# Fitting a minibinder to a TlpA family disulfide reductase

We begin with a tryptophan. It sits in a loop just ahead of a pair of cysteines in our target, a TlpA family protein disulfide reductase from Gammaproteobacteria. Facing it is a minibinder of 65 residues.

The target: MKLLILIVFMAFWLTGCTQPGDELPGAGQWRVINYWAIWCAPCREEIPELNALDDRTELMVFAVNYDGQNGEALQAQAAEMGITFTLLEQDPGATLGVERPRVLPTTLLVNPQGAVTDTLVGPQTLESLLTVWRGRSER

The starting binder: MSERDKKFIKYLKKYYPDAKLERKEDGTFYLTYEVNGKEYELEAFRDEKRDSDGYNIFYAVRKKN

Structure prediction before any mutation:
Amino acid sequence: MKLLILIVFMAFWLTGCTQPGDELPGAGQWRVINYWAIWCAPCREEIPELNALDDRTELMVFAVNYDGQNGEALQAQAAEMGITFTLLEQDPGATLGVERPRVLPTTLLVNPQGAVTDTLVGPQTLESLLTVWRGRSER
Amino acid sequence: MSERDKKFIKYLKKYYPDAKLERKEDGTFYLTYEVNGKEYELEAFRDEKRDSDGYNIFYAVRKKN
């Protein structure tokens, strides 16, 4: 019975975006994704603010190396930058349905369901990130 | 040279103290930066759309093509 293929195809188009559980750790929590590189001085400027944000129990903070570093090279560059939050070895952008950032620093806010609610270009502060998060949540 | 350019140059020299800065006609800057034995050619620019009063400047970079 080949008519079932047409029905499934139409239903697929009507559902639009699929929002499954993402590969990003911390599903069910608000998450902050920070794109950085060793050559990015404004990334270095904001990293202490992101370290401070990571100390908050309500937000999970992740670092994504823009140049795709992994392993020992990633660890060495992150240590040189002073990053104390969690390092991701893969860019979660495809899973989140977002394009790779064009400029650095770029910071994403991701809701508990895995949807990107905000894309912030330029260095952020602890207060700027808390303001955006509070505006999106009721804590 | 505008006051905004002077402020931006001061900011860039704070974070890229040894870089040679070259101002483009559109107000962005080319710079070179060496870290861990590798040289990077960068474009640096201000994102003015974030701040409507013109006094707050934030800064973004990308690799030069």
């Amino acid at each position: 019975m080949k008519l079932l293929i047409l029905i499934v195809f139409m239903a697929f188009w009507l559902t639009g975006c699929t929002q499954p559980g993402d590969e990003l750790p911390g599903a069910g929590q608000w998450r902050v994704i920070n794109y950085w590189a060793i050559w990015c001085a404004p990334c270095r400027e904001e990293i202490p603010e992101l370290n401070a944000l990571d100390d908050r129990t309500e937000l999970m903070v992740f670092a994504v190396n823009y140049d795709g570093q992994n392993g020992e090279a990633l660890q060495a560059q992150a240590a040189e930058m002073g990053i104390t939050f969690t390092l991701l070895e893969q860019d979660p952008g495809a899973t989140l349905g977002v394009e790779r950032p064009r400029v650095l620093p770029t910071t994403l806010l991701v809701n508990p369901q895995g949807a990107v609610t905000d894309t912030l270009v330029g260095p952020q502060t602890l207060e700027s990130l808390l303001t955006v998060w509070r505006g999106r949540s009721e804590r | 040279m505008s006051e905004r350019d002077k402020k931006f140059i001061k900011y860039l020299k704070k974070y890229y103290p040894d870089a040679k800065l070259e101002r483009k006609e559109d107000g962005t800057f080319y710079l070179t930066y060496e870290v861990n034995g590798k040289e990077y050619e960068l474009e640096a620019f201000r994102d003015e759309k974030r701040d409507s009063d013109g006094y707050n400047i934030f800064y973004a970079v990308r690799k030069k093509n």

Every structure here comes from a model, and every effect on binding is predicted from it, not measured.

That tryptophan is the target's W39, and the binder surrounds it with Y33, Y40, L42, V61 and K63. Nearby, the target offers a helix bearing A41, P42 and E45, and a largely nonpolar patch running from V103 to V121, G122 and P123. Each round compares a variant with the best design so far, the incumbent. Replacements are always in the binder.

## R62W

Our first replacement, R62W, comes out behind in the prediction. The arginine, on strand 4, rests against the target's V103. The tryptophan meets P123 instead, and the binder sits differently. Perhaps the rigid ring cannot fit where the flexible chain does. We keep the starting design.

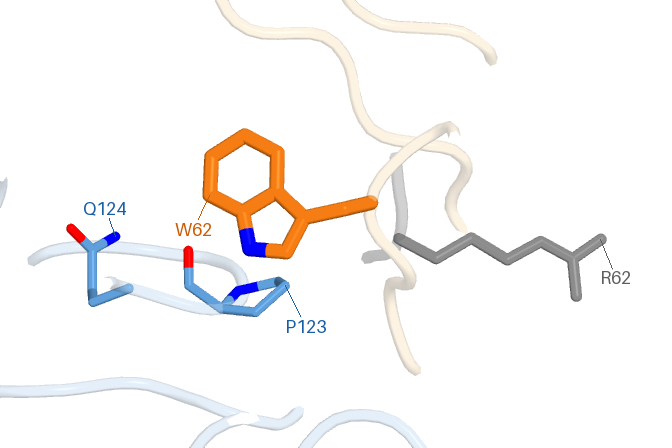
R62W near target P123 and Q124, with the old binder laid onto the new pose, the old side chain gray, the new one orange and target residues blue. Each close-up shows one of several predicted models, with close polar atoms joined by dashes; only those that persist from model to model count as bonds in the text.

## Y40W+F58M

Together, Y40W+F58M come out far behind in the prediction. On strand 3, Y40 touches the target's I38 and W39, while tryptophan keeps only W39. On strand 4, position 58 leaves the target's P123 for V103 and V121. Binder Y59 gains a backbone hydrogen bond to target L104, evidently too little compensation. Either replacement could be responsible.

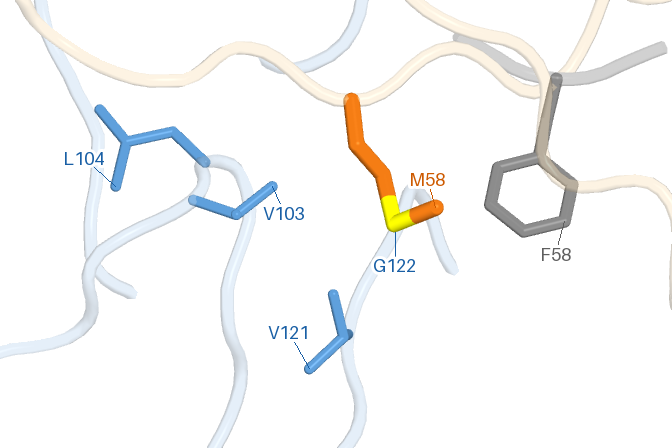
F58M with target V103, L104, V121 and G122, the old binder overlaid on the new pose.

## Y16M+A60D

The prediction puts Y16M+A60D behind the incumbent. From its loop, Y16 hydrogen-bonds to the backbone of the target's W39 and A41, which a methionine side chain cannot reproduce. The binder changes pose, with M16 against target V103 and V121. Meanwhile, position 60 gives up V103 and, as aspartate, only grazes A41 and P42. Both the missing hydroxyl and a charge facing nonpolar surface may hurt.

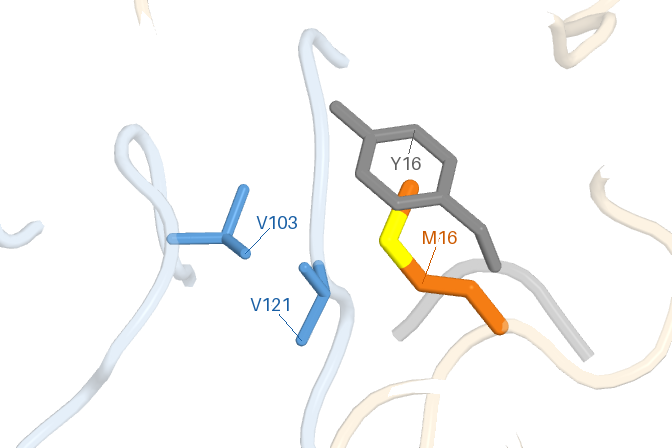
Y16M with target V103 and V121, the old binder overlaid on the new pose.

## V35I+Y40Q

V35I+Y40Q falls behind in the prediction. Originally both positions touch the target's I38, and Y40 also reaches W39. Neither new side chain holds a lasting contact. Binder Y33 also loses W39, and N36 loses its hydrogen bond to target E80, so this whole edge appears to loosen.

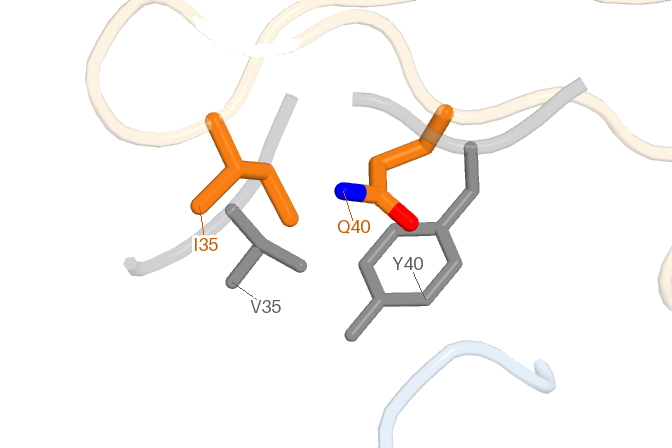
V35I+Y40Q, the old binder overlaid on the new pose, with no target residue near enough to draw.

## Y33R

With Y33R, the design comes out far behind in the prediction. This strand 2 tyrosine lies against the target's W39, whereas arginine hydrogen-bonds to that residue's backbone. Elsewhere, the hydrogen bonds from binder Y15 to E45 and from Y16 to W39 disappear, as does the salt bridge from K63 to target D67. The ring probably helps seat the surrounding interface.

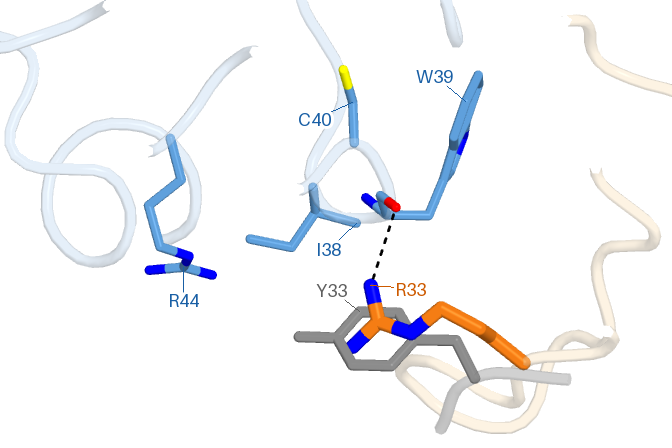
Y33R beside target I38, W39, C40 and R44.

## Y16K+F45I

Next is Y16K+F45I, which ends up behind in the prediction. Lysine gives up the tyrosine's backbone hydrogen bonds and, in an altered pose, lies against target V121. On strand 3, F45 touches target V103, but isoleucine finds no stable partner. The movement recalls our earlier round at position 16, though we cannot separate the two effects.

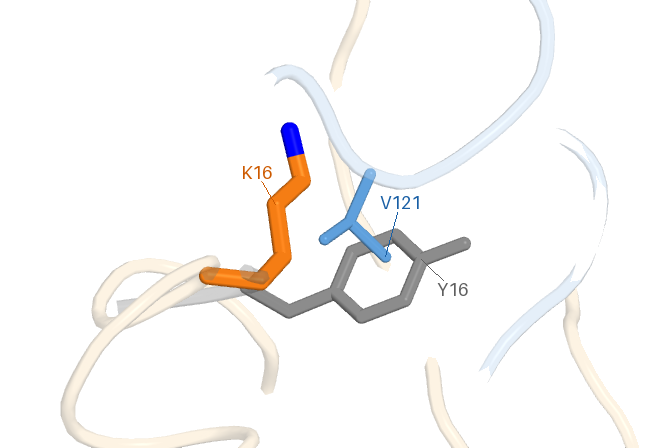
Y16K with target V121, the old binder overlaid on the new pose.

## Y15M+Y59F

Y15M+Y59F comes out ahead in the prediction. On helix 1, methionine still lies against the target's A41 and E45, without the tyrosine's hydrogen bond to E45. On strand 4, phenylalanine keeps the contact with target P42. Binder Y40 also slips off I38. Less polar side chains may suit this helix, but the contacts alone do not explain the gain. We carry both replacements forward.

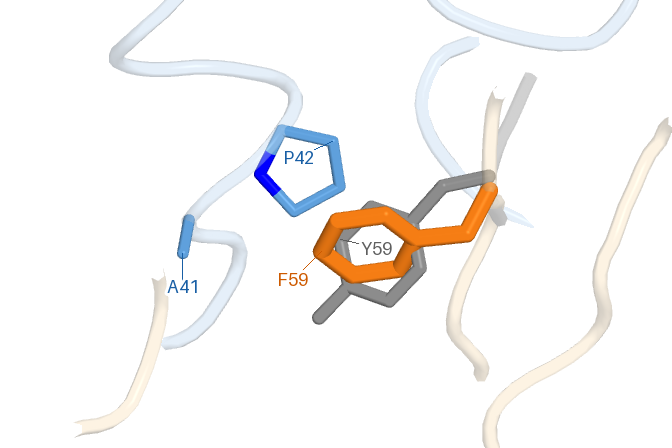
Y59F beside target A41 and P42.

## A60Y

A60Y moves ahead of that new incumbent in the prediction. Alanine reaches only the target's V103, while tyrosine extends across V103, V121 and G122. Glycine has no side chain, so a flat ring can approach closely. The added coverage seems to outweigh binder F45 losing V103, and Y60 joins the incumbent.

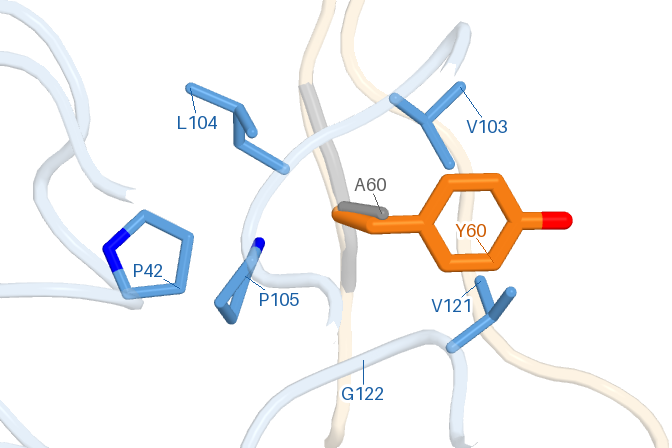
A60Y among target P42, V103, L104, P105, V121 and G122.

## N36G+F59K

The prediction leaves N36G+F59K far behind. Glycine removes the loop side chain that hydrogen-bonds to target E80. Lysine still touches P42, but brings a charge to a nonpolar ring. Its neighbours suffer too: F58 loses target P123, and Y60 loses V121 and G122. The damage could begin at either position.

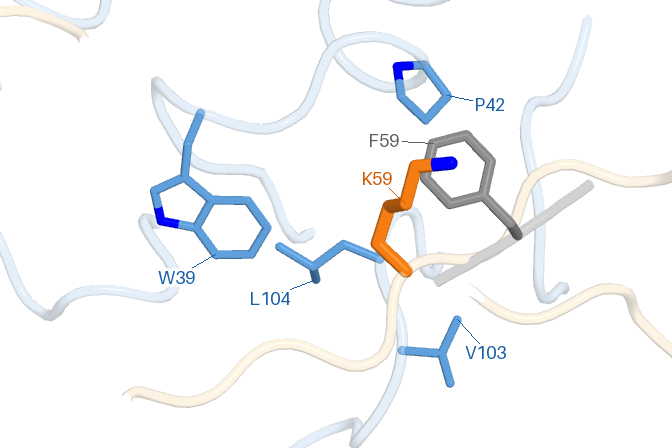
F59K with target W39, P42, V103 and L104, the old binder overlaid on the new pose.

## R50E

R50E comes out far behind in the prediction. In the incumbent, this strand 3 arginine donates a hydrogen bond to the backbone of target P123. Glutamate cannot donate that bond and makes no persistent contact. That loss may contribute, though it need not explain so large a drop.

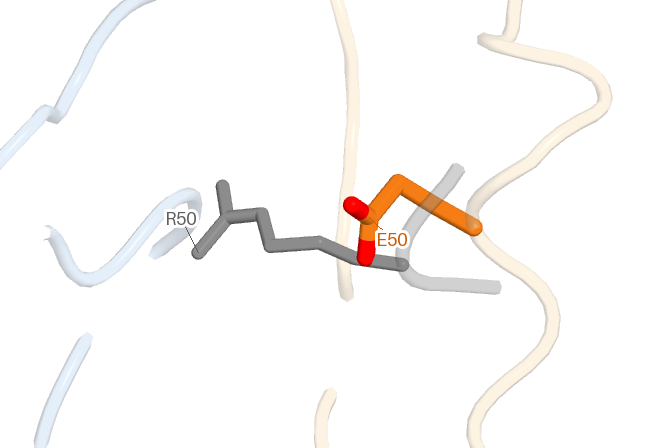
R50E, the old binder overlaid on the new pose, with no target residue near enough to draw.

## V61A

V61A puts the design behind in the prediction. This strand 4 valine nestles against the target's W39, C40 and P42, while its backbone hydrogen-bonds to that of L104. Alanine preserves the bond and loses the packing, which suggests that filling this hydrophobic space matters in itself.

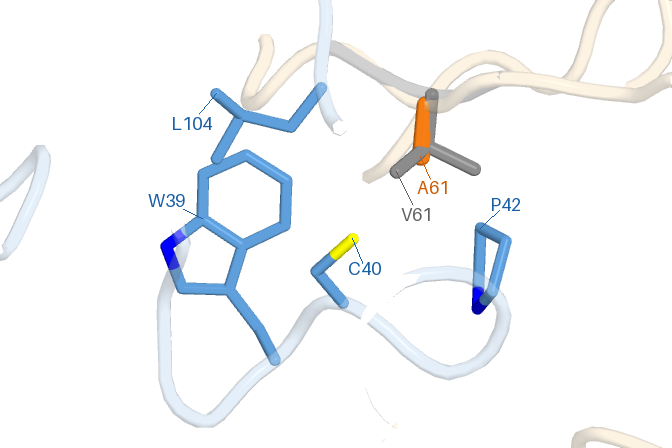
V61A beside target W39, C40, P42 and L104.

## Y16V

Y16V lands far behind in the prediction. The model cannot place this variant reliably, so we have no new contacts to interpret. Presumably a short side chain without a hydroxyl cannot replace the tyrosine's links to the backbone of target W39 and A41.

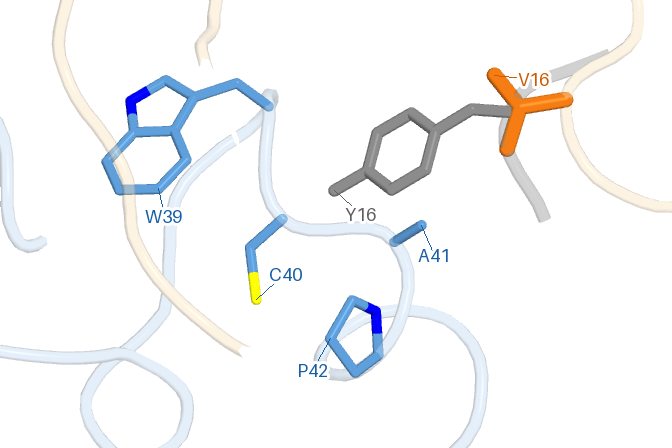
Y16V laid onto the earlier design's pose, with target W39, C40, A41 and P42.

## Y16L+L42N

Now take Y16L+L42N, which comes out far behind in the prediction. The pose changes, and position 16 trades its hydrogen bonds for contact with target V121. On strand 3, binder L42 lies against W39, whereas the polar asparagine has no settled contact. Two supports for the tryptophan's loop go at once.

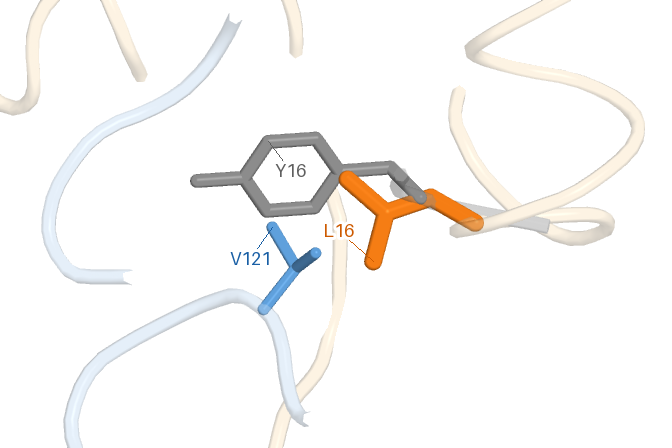
Y16L from the paired replacement, with target V121 and the old binder overlaid on the new pose.

## R50E+F59P

R50E+F59P comes out roughly level in the prediction, so the incumbent stays. Glutamate again loses the bond to target P123. Proline keeps P42 and also reaches P123, while binder F58 loses P123 and Y60 loses G122. Since R50E alone falls far behind, proline appears to compensate, although these contacts do not clearly show how.

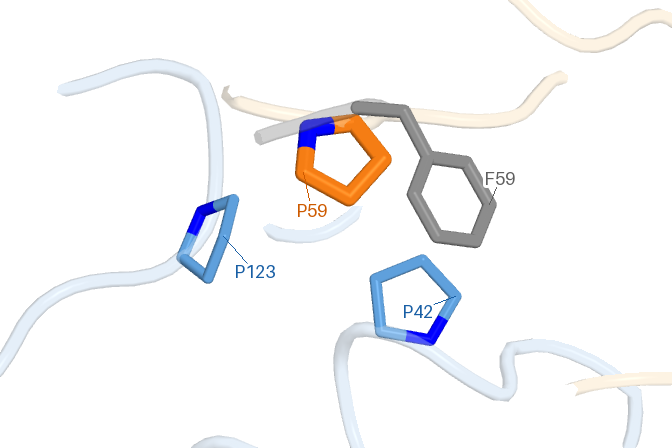
F59P beside target P42 and P123.

## Y16L

On its own, Y16L finishes far behind in the prediction. Again the hydrogen bonds to target W39 and A41 vanish, the binder shifts, and leucine meets V121. This replacement therefore causes a large setback even with L42 intact. Hydrophobic bulk seems a poor substitute for the tyrosine's ring and hydroxyl.

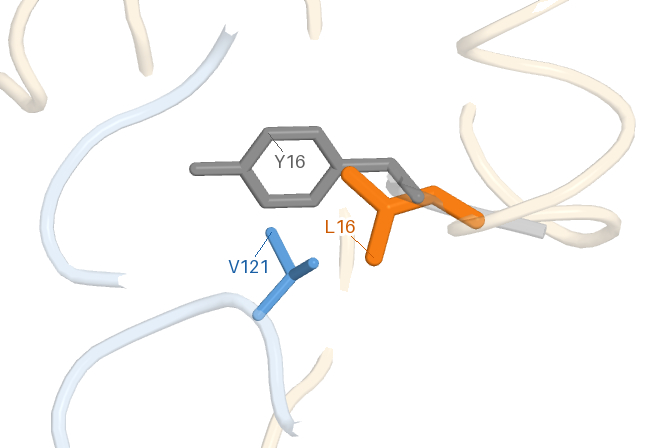
Y16L with target V121, the old binder overlaid on the new pose.

## N36H+D47Y

With N36H+D47Y, the design comes out ahead in the prediction. Histidine preserves the hydrogen bond to target E80 and adds packing against I38. On strand 3, an aspartate that merely brushes V121 becomes a tyrosine lying over G122 and P123. Binder R50 loses its bond to P123, and V61 loses P42. The new ring contacts plausibly outweigh those losses, though we cannot credit either alone. We keep both.

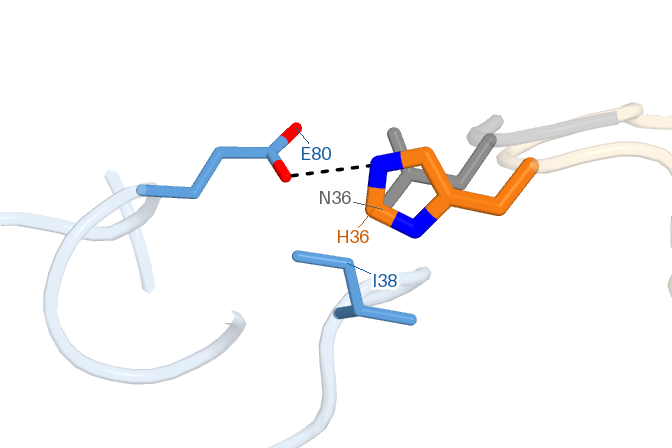
N36H beside target I38 and E80.

## Y15M+N36H+D47Y+Y59F+A60Y

Our best design overall carries these five replacements. It comes out far ahead of the start in the prediction, and its interface is modelled with confidence.

Its sequence: MSERDKKFIKYLKKMYPDAKLERKEDGTFYLTYEVHGKEYELEAFRYEKRDSDGYNIFFYVRKKN

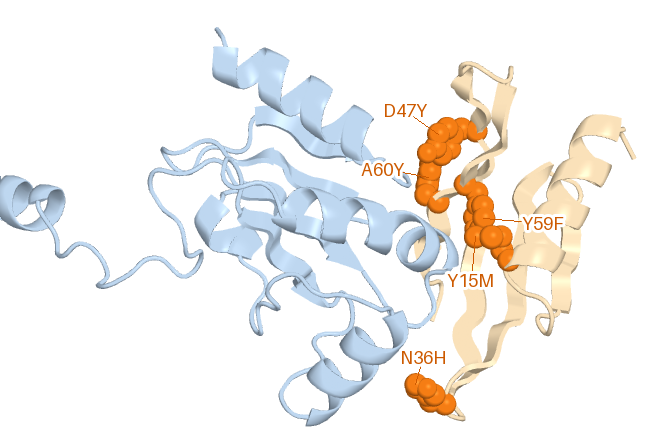
The whole final complex, with the target pale blue, the binder pale orange and side chains that differ from the start as orange spheres.

So what does this target want? Around its W39, the predictions favor aromatic and hydrophobic cover from binder Y33, Y40, L42 and V61. Tyrosine at 16 appears to hold the pose through hydrogen bonds to the target backbone. Alongside it, V61 pairs with the backbone of target L104, and K63 forms a salt bridge with D67.

Across the target's V103, V121, G122 and P123, they favor rings, supplied by binder Y47, F58 and Y60, with the clearest evidence for Y60. Nonpolar side chains at 15 and 59 suit the target helix. At the edge, V35 covers I38, and position 36 seems best served by a hydrogen-bond donor for E80.

The predictions argue against replacing Y16, putting arginine at 33 or tryptophan at 62, shrinking V61, and making R50E alone. More tentatively, because the evidence comes from paired replacements, they discourage charges at 59 and 60 and polar amides at 40 and 42.